# Fitting a helical minibinder to a MarR regulator

How does a small protein hold on to a surface that is both charged and greasy? The target is a MarR family transcriptional regulator from Fructobacillus, and the site mixes long, positively charged side chains with nonpolar ones. A binder has to cover the nonpolar surface without stranding the charges beside it.

Our starting point is a 94-residue minibinder that meets the target through its second and third helices. All structures and outcomes here are computed predictions, not measurements.

Target sequence: MSTNKLENQQVNLRQVNQDLMEMFTNVVWVEEYELKQSPFAALTVKELHTIYVISMYDEKTASQVAKAVHLSPSAMTTAIDRLVDKGYVERRRSKEDRRVVKLGLTHQGRVLYRAHRQFHYKVTKALMEDMSTEEALAMERAVHNLQTYLKALLNS

Starting binder: NKELKKEYKELLKKADKASKELEKSFKEYEKKYGGHPSKELLEGMIKEGNEKYFEMLEVGDLEEKIEQLKEVVQQYEDIKLFVEMLIEFLDEKQ

The predicted pose of the binder on its target:
Amino acid sequence: MSTNKLENQQVNLRQVNQDLMEMFTNVVWVEEYELKQSPFAALTVKELHTIYVISMYDEKTASQVAKAVHLSPSAMTTAIDRLVDKGYVERRRSKEDRRVVKLGLTHQGRVLYRAHRQFHYKVTKALMEDMSTEEALAMERAVHNLQTYLKALLNS
Amino acid sequence: NKELKKEYKELLKKADKASKELEKSFKEYEKKYGGHPSKELLEGMIKEGNEKYFEMLEVGDLEEKIEQLKEVVQQYEDIKLFVEMLIEFLDEKQ
Repeated sequence: MSTNKLENQQVNLRQVNQDLMEMFTNVVWVEEYELKQSPFAALTVKELHTIYVISMYDEKTASQVAKAVHLSPSAMTTAIDRLVDKGYVERRRSKEDRRVVKLGLTHQGRVLYRAHRQFHYKVTKALMEDMSTEEALAMERAVHNLQTYLKALLNS
Repeated sequence: NKELKKEYKELLKKADKASKELEKSFKEYEKKYGGHPSKELLEGMIKEGNEKYFEMLEVGDLEEKIEQLKEVVQQYEDIKLFVEMLIEFLDEKQ
């Protein structure tokens, strides 16, 4: 990496910072707008993100989900009850220990999970539009660095 | 083994049926709402489902093929439900 890159092309750190701040807010607003324009309009963005963490690919307890979304056990129970009542989440008893309750997605919950993932794939494609291979790899590293930093703050 | 091959062939038929039913539902959606922004999202979901089907065909291990094919069937069925939900939702908005 040449240090002359920054000297020859002035990077506007203030503008990059402003764009990042607005981007974090804009993603949430777009998610909310898209939900309101869909059959899933009764869900909040927070509920959408909880469904994503529950996932259709593994079975987690309410405690495991609470840790992943940074909620108290009581707040998570309330959130799960709402999602069950709305028909997106169901409780399943573990085959290994019937006292253990795992969370799963209903058919409707899986539909939402897939639509949400596809929406974010489109956002990702837009982010990388017109990038060279070198630029795309640098972007991948930058995004990973940011994600690592944010996860560390959340777990501190 | 013989039983796994039978299961695989049955799942292939189920996937074909699910794919054809999805295509039919999507055509109904397109007829009424082909200009709506949700079309692009649906096309992406269908494309992803078809890509998973073709990836499954390249898997050498029969047990792994069966597991991936089960996922493909579920995916096609989930997308079909979404198409139906969108049609109902958009009908109410007219």

Every substitution is in the binder, and each mutant is built on, and compared with, the running best.

## E40Q

Binder E40, on helix 2, forms a salt bridge with target K122. Which way, if any, would E40Q move binding?

Prediction: Neither way; it stays put. Neutral glutamine only grazes K122, which suggests the bridge contributes little. The starting design remains the running best.

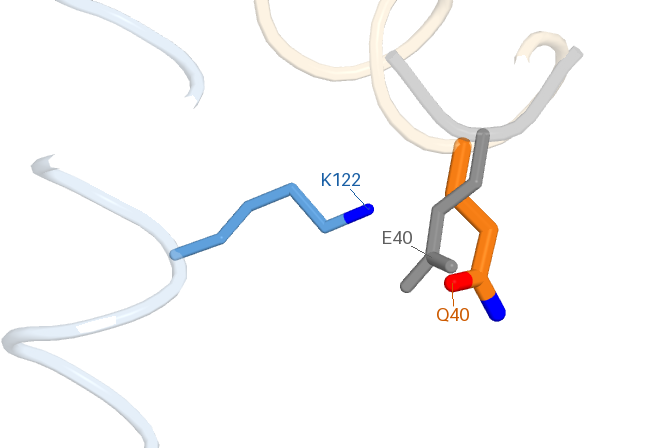
E40Q beside target K122, with the old side chain in gray, the new one in orange and the target in blue. Each close-up shows one of several predicted models, with close polar atoms joined by dashes; a bond that most other predictions lack is treated as absent in the text.

## E48Y and E77I

Binder E48, on helix 2, pairs with target R117, while E77, on helix 3, skims target H107. Would an E48Y/E77I mutant outbind the running best?

Prediction: Probably not; they'd be even. Y48 lies against R117, perhaps making up for the lost salt bridge, and I77 stays peripheral. Neither is kept.

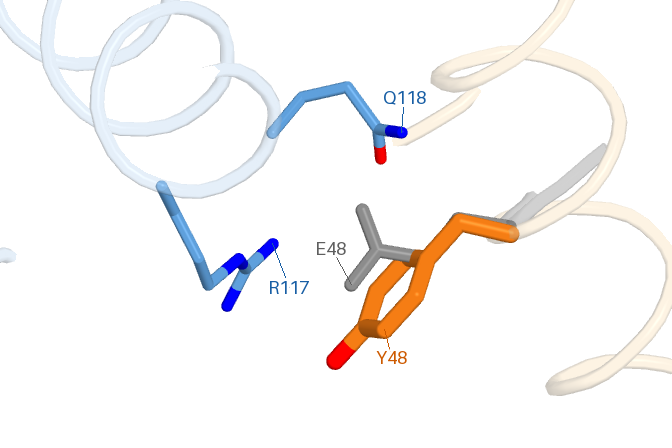
E48Y with target R117 and Q118.

## Q75N and D78A

On helix 3, binder Q75 rests against target R114. D78 hydrogen-bonds to target H107 and forms salt bridges with R110 and R114. Are Q75N and D78A together expected to enhance or reduce affinity?

Prediction: Reduce it, sharply. The mutant has no reliable placement on the target. Losing the aspartate's charge is a plausible cause, but this pair cannot separate the two substitutions.

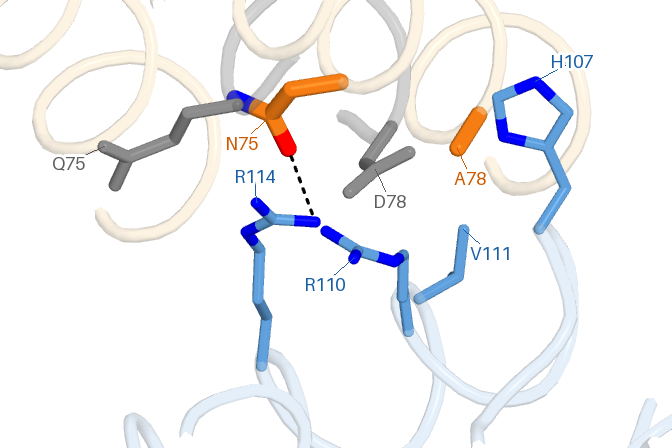
D78A and Q75N with target H107, R110, V111 and R114.

## E77F and L86N

Binder E77 has only a glancing contact with target H107, and L86, farther along helix 3, touches target P39. Would you expect E77F with L86N to help the binder engage?

Prediction: No, engagement seems unaffected. F77 remains marginal and N86 still meets P39, so neither position looks demanding. The pair is set aside.

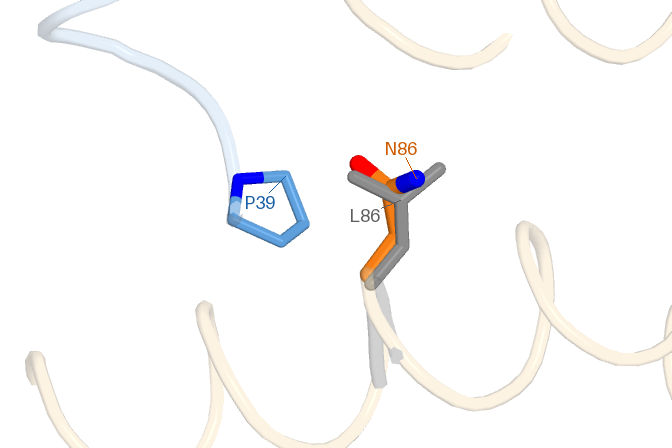
L86N next to target P39.

## D78S

Here only binder D78 changes, the residue linking target H107, R110 and R114. True or false: D78S would boost affinity.

Prediction: False; affinity falls steeply, and no dependable binding arrangement emerges. Serine can hydrogen-bond, but it is short and neutral. The arginines probably need a carboxylate between them.

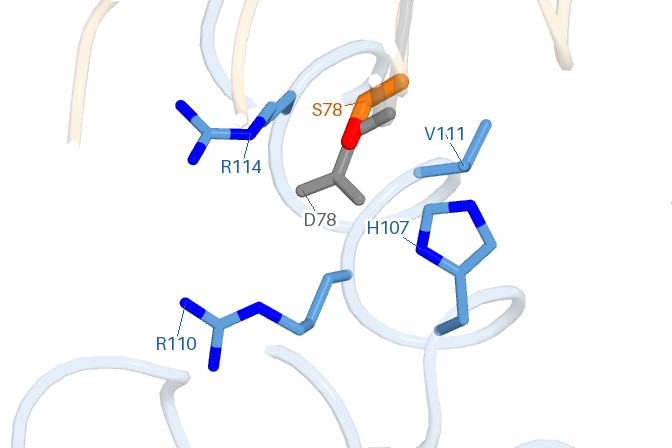
D78S among target H107, R110, V111 and R114.

## K47L

Binder K47, on helix 2, makes no lasting contact with the target. In what direction would K47L shift binding?

Prediction: None; it holds level. Leucine finds no partner either. Binder Q74 loses its hydrogen bond to target R114, as it did in both earlier E77 mutants, again at no apparent cost. K47 stays.

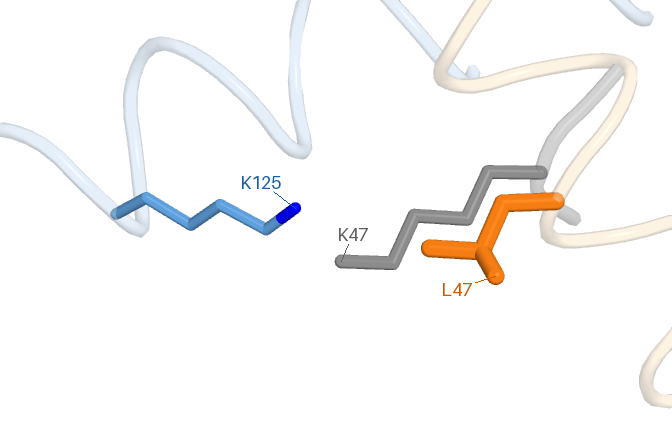
K47L near target K125.

## I79S

Binder I79 sits on helix 3 without consistently touching the target. If I79S were built, would it beat the running best at binding?

Prediction: Most likely, yes. Serine also stays clear of the target, and the changes appear on helix 2. Binder E48 gains a hydrogen bond to target Q118, M45 loses touch with Q118, and K52 comes near the similarly charged target R114 and R117.

A smaller residue may let the helices settle differently, though these mixed contacts do not fully explain the gain. I79S becomes the running best.

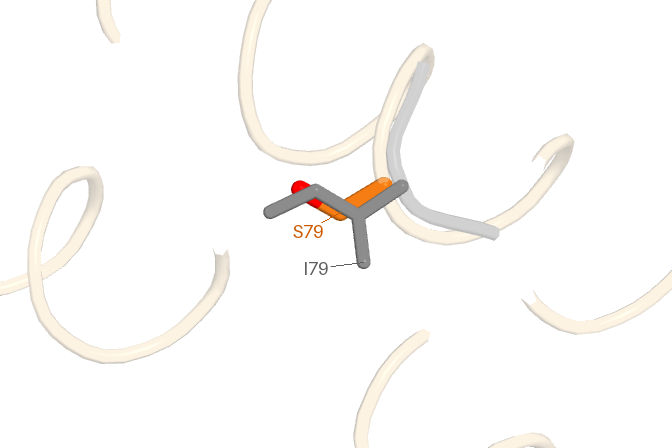
I79S, with no target residue near enough to show.

## M45A and L81F

Binder M45, on helix 2, lies across target R114 and A115. L81, on helix 3, covers target H107 and V111. Should M45A with L81F be affinity-enhancing or affinity-reducing?

Prediction: Strongly reducing. A45 only brushes target Q118, and F81 trades V111 for Q108. Binder L41 also loses its hold on target Q118 and F119. Shrinking one nonpolar side chain while enlarging another probably spoils the fit, though either could be responsible.

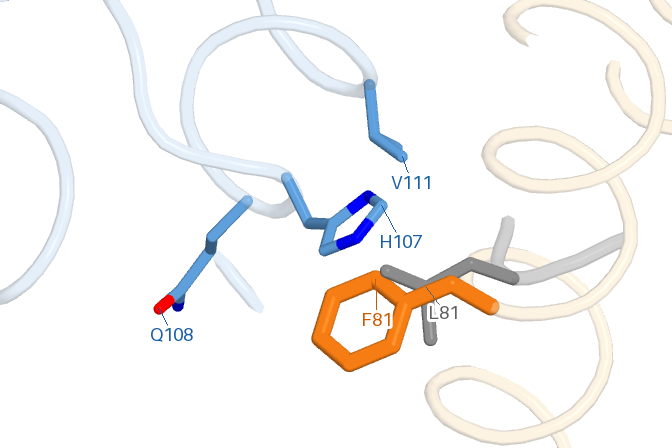
L81F with target H107, Q108 and V111.

## Q74N and E77D

Binder Q74, on helix 3, leans on target R110 and hydrogen-bonds to R114, while E77 skirts target H107. Would shortening both, with Q74N and E77D, help engagement?

Prediction: No, it looks unchanged. N74 scarcely reaches R114, D77 stays at the margin, and binder D78 adds contact with target V111. Once more, the Q74 hydrogen bond seems optional. Neither substitution is retained.

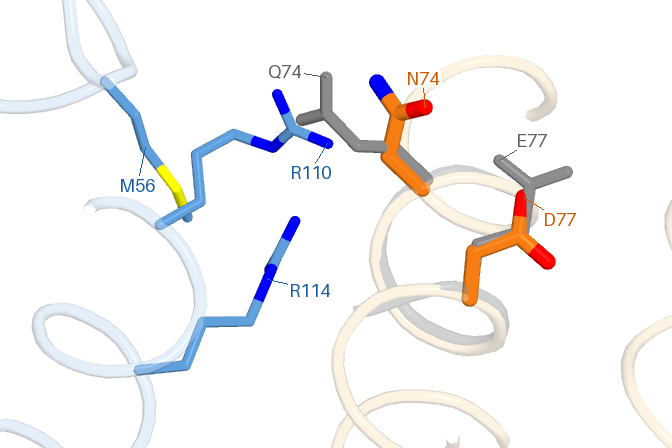
Q74N and E77D near target M56, R110 and R114.

## Q75L

In the running best, binder Q75 both touches target R114 and hydrogen-bonds to it. True or false: Q75L would raise affinity.

Prediction: False; affinity goes down. Leucine keeps the contact but cannot accept a hydrogen bond. Binder K52 no longer sits close to target R114 and R117, yet any relief from repulsion seems too small to compensate. A polar partner probably suits R114 better here.

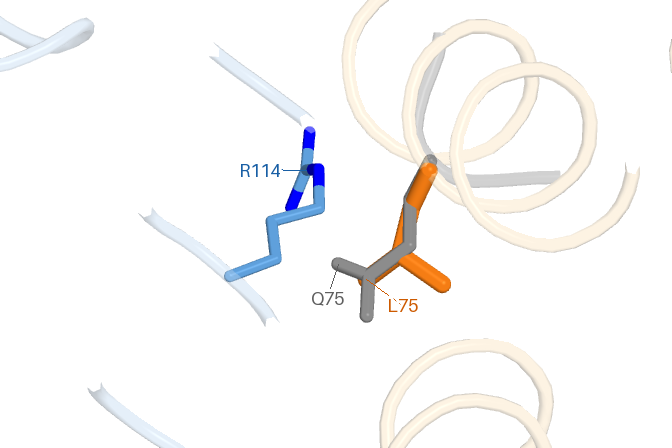
Q75L against target R114.

## F54D and F82M

Binder F54, on helix 2, has no regular target partner. F82, on helix 3, sits against the target's nonpolar F40, V111 and A115. Where would F54D with F82M take binding?

Prediction: Upward. M82 keeps F40 and V111 but gives up A115, and D54 stays out of contact. Helix 2 adjusts: binder L41 moves from target F119 to A115, M45 swaps A115 for Q118, and the G44 backbone hydrogen-bonds to Q118.

Flexible methionine may allow a snugger fit, or the added negative charge may suit this basic site. Neither substitution is tested alone, and both join I79S in the running best.

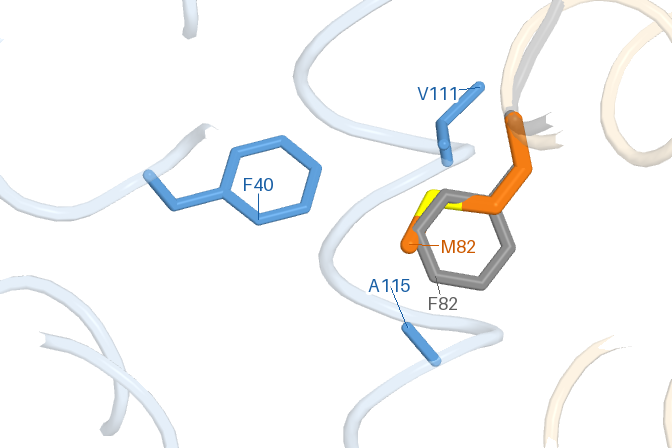
F82M with target F40, V111 and A115.

## E71Y and Q74L

Binder E71, on helix 3, hydrogen-bonds to target Y57 and forms a salt bridge with R114. Q74 contacts target R110 and R114. Would an E71Y/Q74L mutant bind better than the running best?

Prediction: Probably not; it would fall short. Y71 nestles against target M56 and Y57 but loses both polar links, and L74 hardly reaches the arginines. Since position 74 tolerated shortening, the lost E71 charge is the likelier cause, though that is unproven.

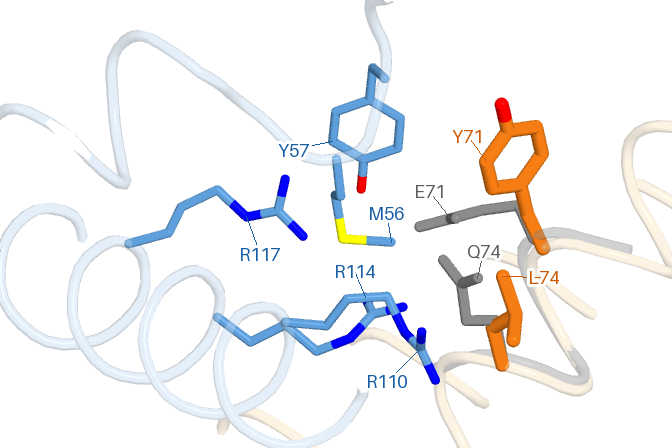
E71Y and Q74L with target M56, Y57, R110, R114 and R117.

## D78W

Binder D78 now touches target V111 as well as H107, R110 and R114. Is D78W expected to enhance affinity or reduce it?

Prediction: Reduce it greatly. The binder finds no convincing position on the target. Small, polar and bulky replacements have now all appeared in much poorer mutants, and their shared lack of negative charge is the simplest explanation.

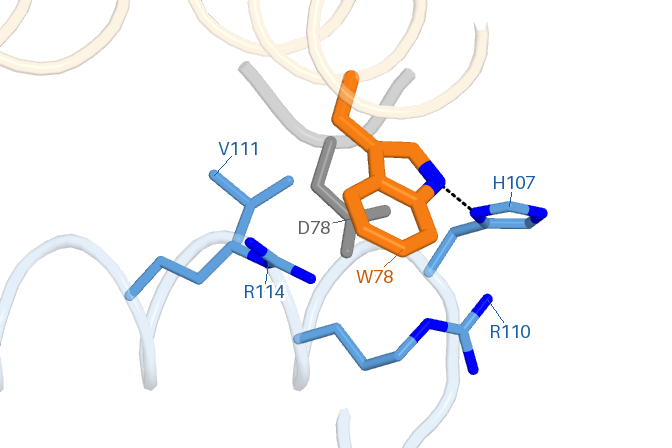
D78W amid target H107, R110, V111 and R114.

## E40Y and Q75L

Binder E40 pairs with target K122, and Q75 hydrogen-bonds to target R114. Would you expect E40Y with Q75L to aid engagement?

Prediction: No, it should hinder it. Y40 makes only faint contact with K122, and L75 again lacks the hydrogen bond. Q75L alone was a setback on the previous running best, so it may account for this one too.

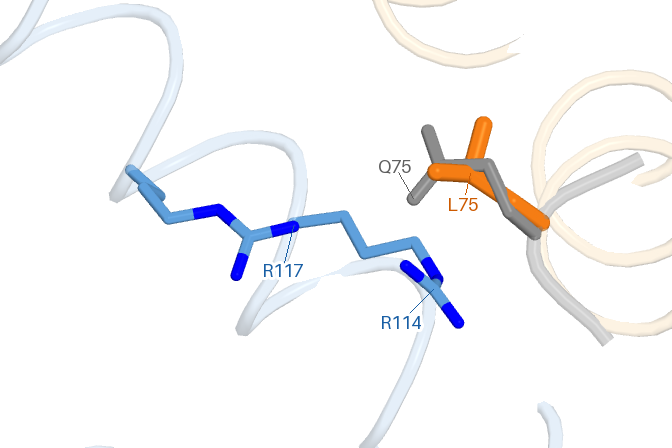
Q75L with target R114 and R117.

## L41E and E48D

On helix 2, binder L41 lies against target A115 and Q118. E48 forms a salt bridge with target R117 and a hydrogen bond with Q118. True or false: L41E with E48D would boost affinity.

Prediction: False; affinity drops a long way. E41 abandons leucine's contacts, takes over the bridge to target K122 from binder E40, and approaches the negative target E34. The shorter D48 nearly loses R117 and Q118. Poorer packing and shorter reach could both contribute.

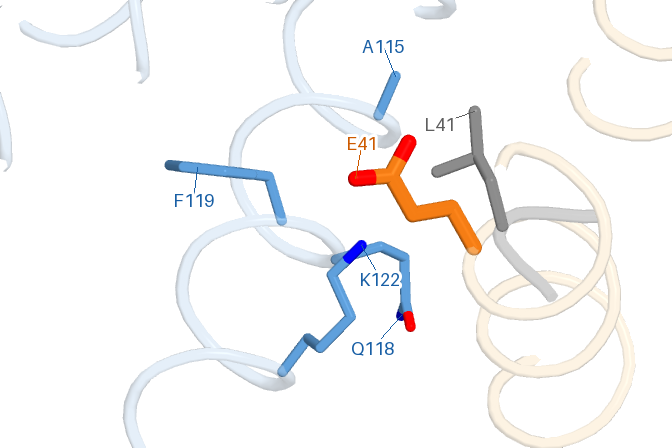
L41E with target A115, Q118, F119 and K122.

## L81M

Binder L81 rests on target H107 and V111. Which way would L81M move binding?

Prediction: Neither way. Methionine preserves both contacts and adds target Q108, with no clear benefit. A flexible nonpolar chain apparently serves as well as leucine, and L81 stays.

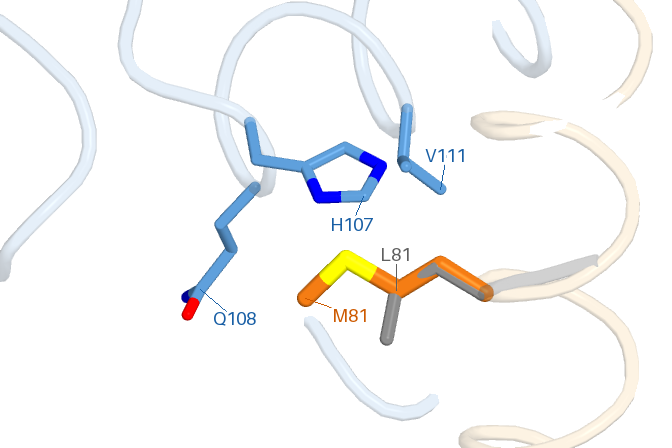
L81M with target H107, Q108 and V111.

## The final design

The best design overall carries F54D, I79S and F82M. It is predicted to bind far better than the start, with a confidently modelled interface.

Final binder: NKELKKEYKELLKKADKASKELEKSFKEYEKKYGGHPSKELLEGMIKEGNEKYDEMLEVGDLEEKIEQLKEVVQQYEDSKLMVEMLIEFLDEKQ

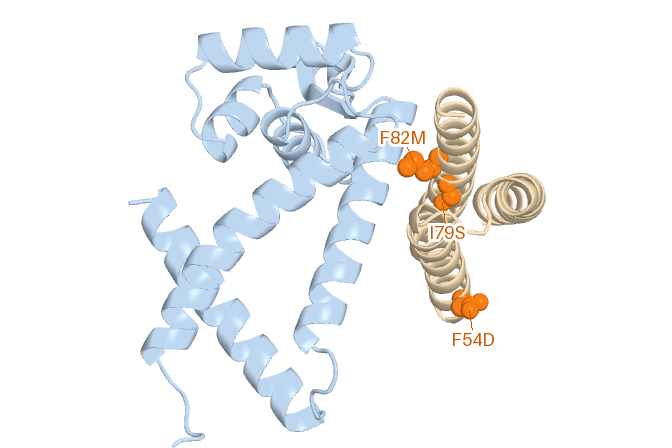
The final complex, with the target in pale blue, the binder in pale orange and the substituted side chains as orange spheres.

## What this target wants

Above all, the predictions favor aspartate at binder position 78, meeting target H107, R110 and R114. They also favor a hydrogen-bonding glutamine at 75. Paired substitutions suggest, less firmly, keeping glutamate at 71 and a side chain at 48 long enough to reach target R117.

Around these polar links, the favored design uses medium-sized nonpolar residues. Binder L41 and M45 cover the stretch from target R114 to Q118, leucine or methionine at 81 covers target V111, and M82 meets target F40 and V111. Binder M85 and F89 contact the loop around target P39 but were never varied.

Binder positions 40, 47, 74, 77 and 86 look more forgiving, and serine at 79 shows that a residue outside the interface can improve predicted binding. The predictions argue against removing the charge at 78 or putting leucine at 75. With less certainty about the individual culprit, they also warn against charge at 41, shortened side chains at 45 or 48, and an aromatic ring at 71 or 81.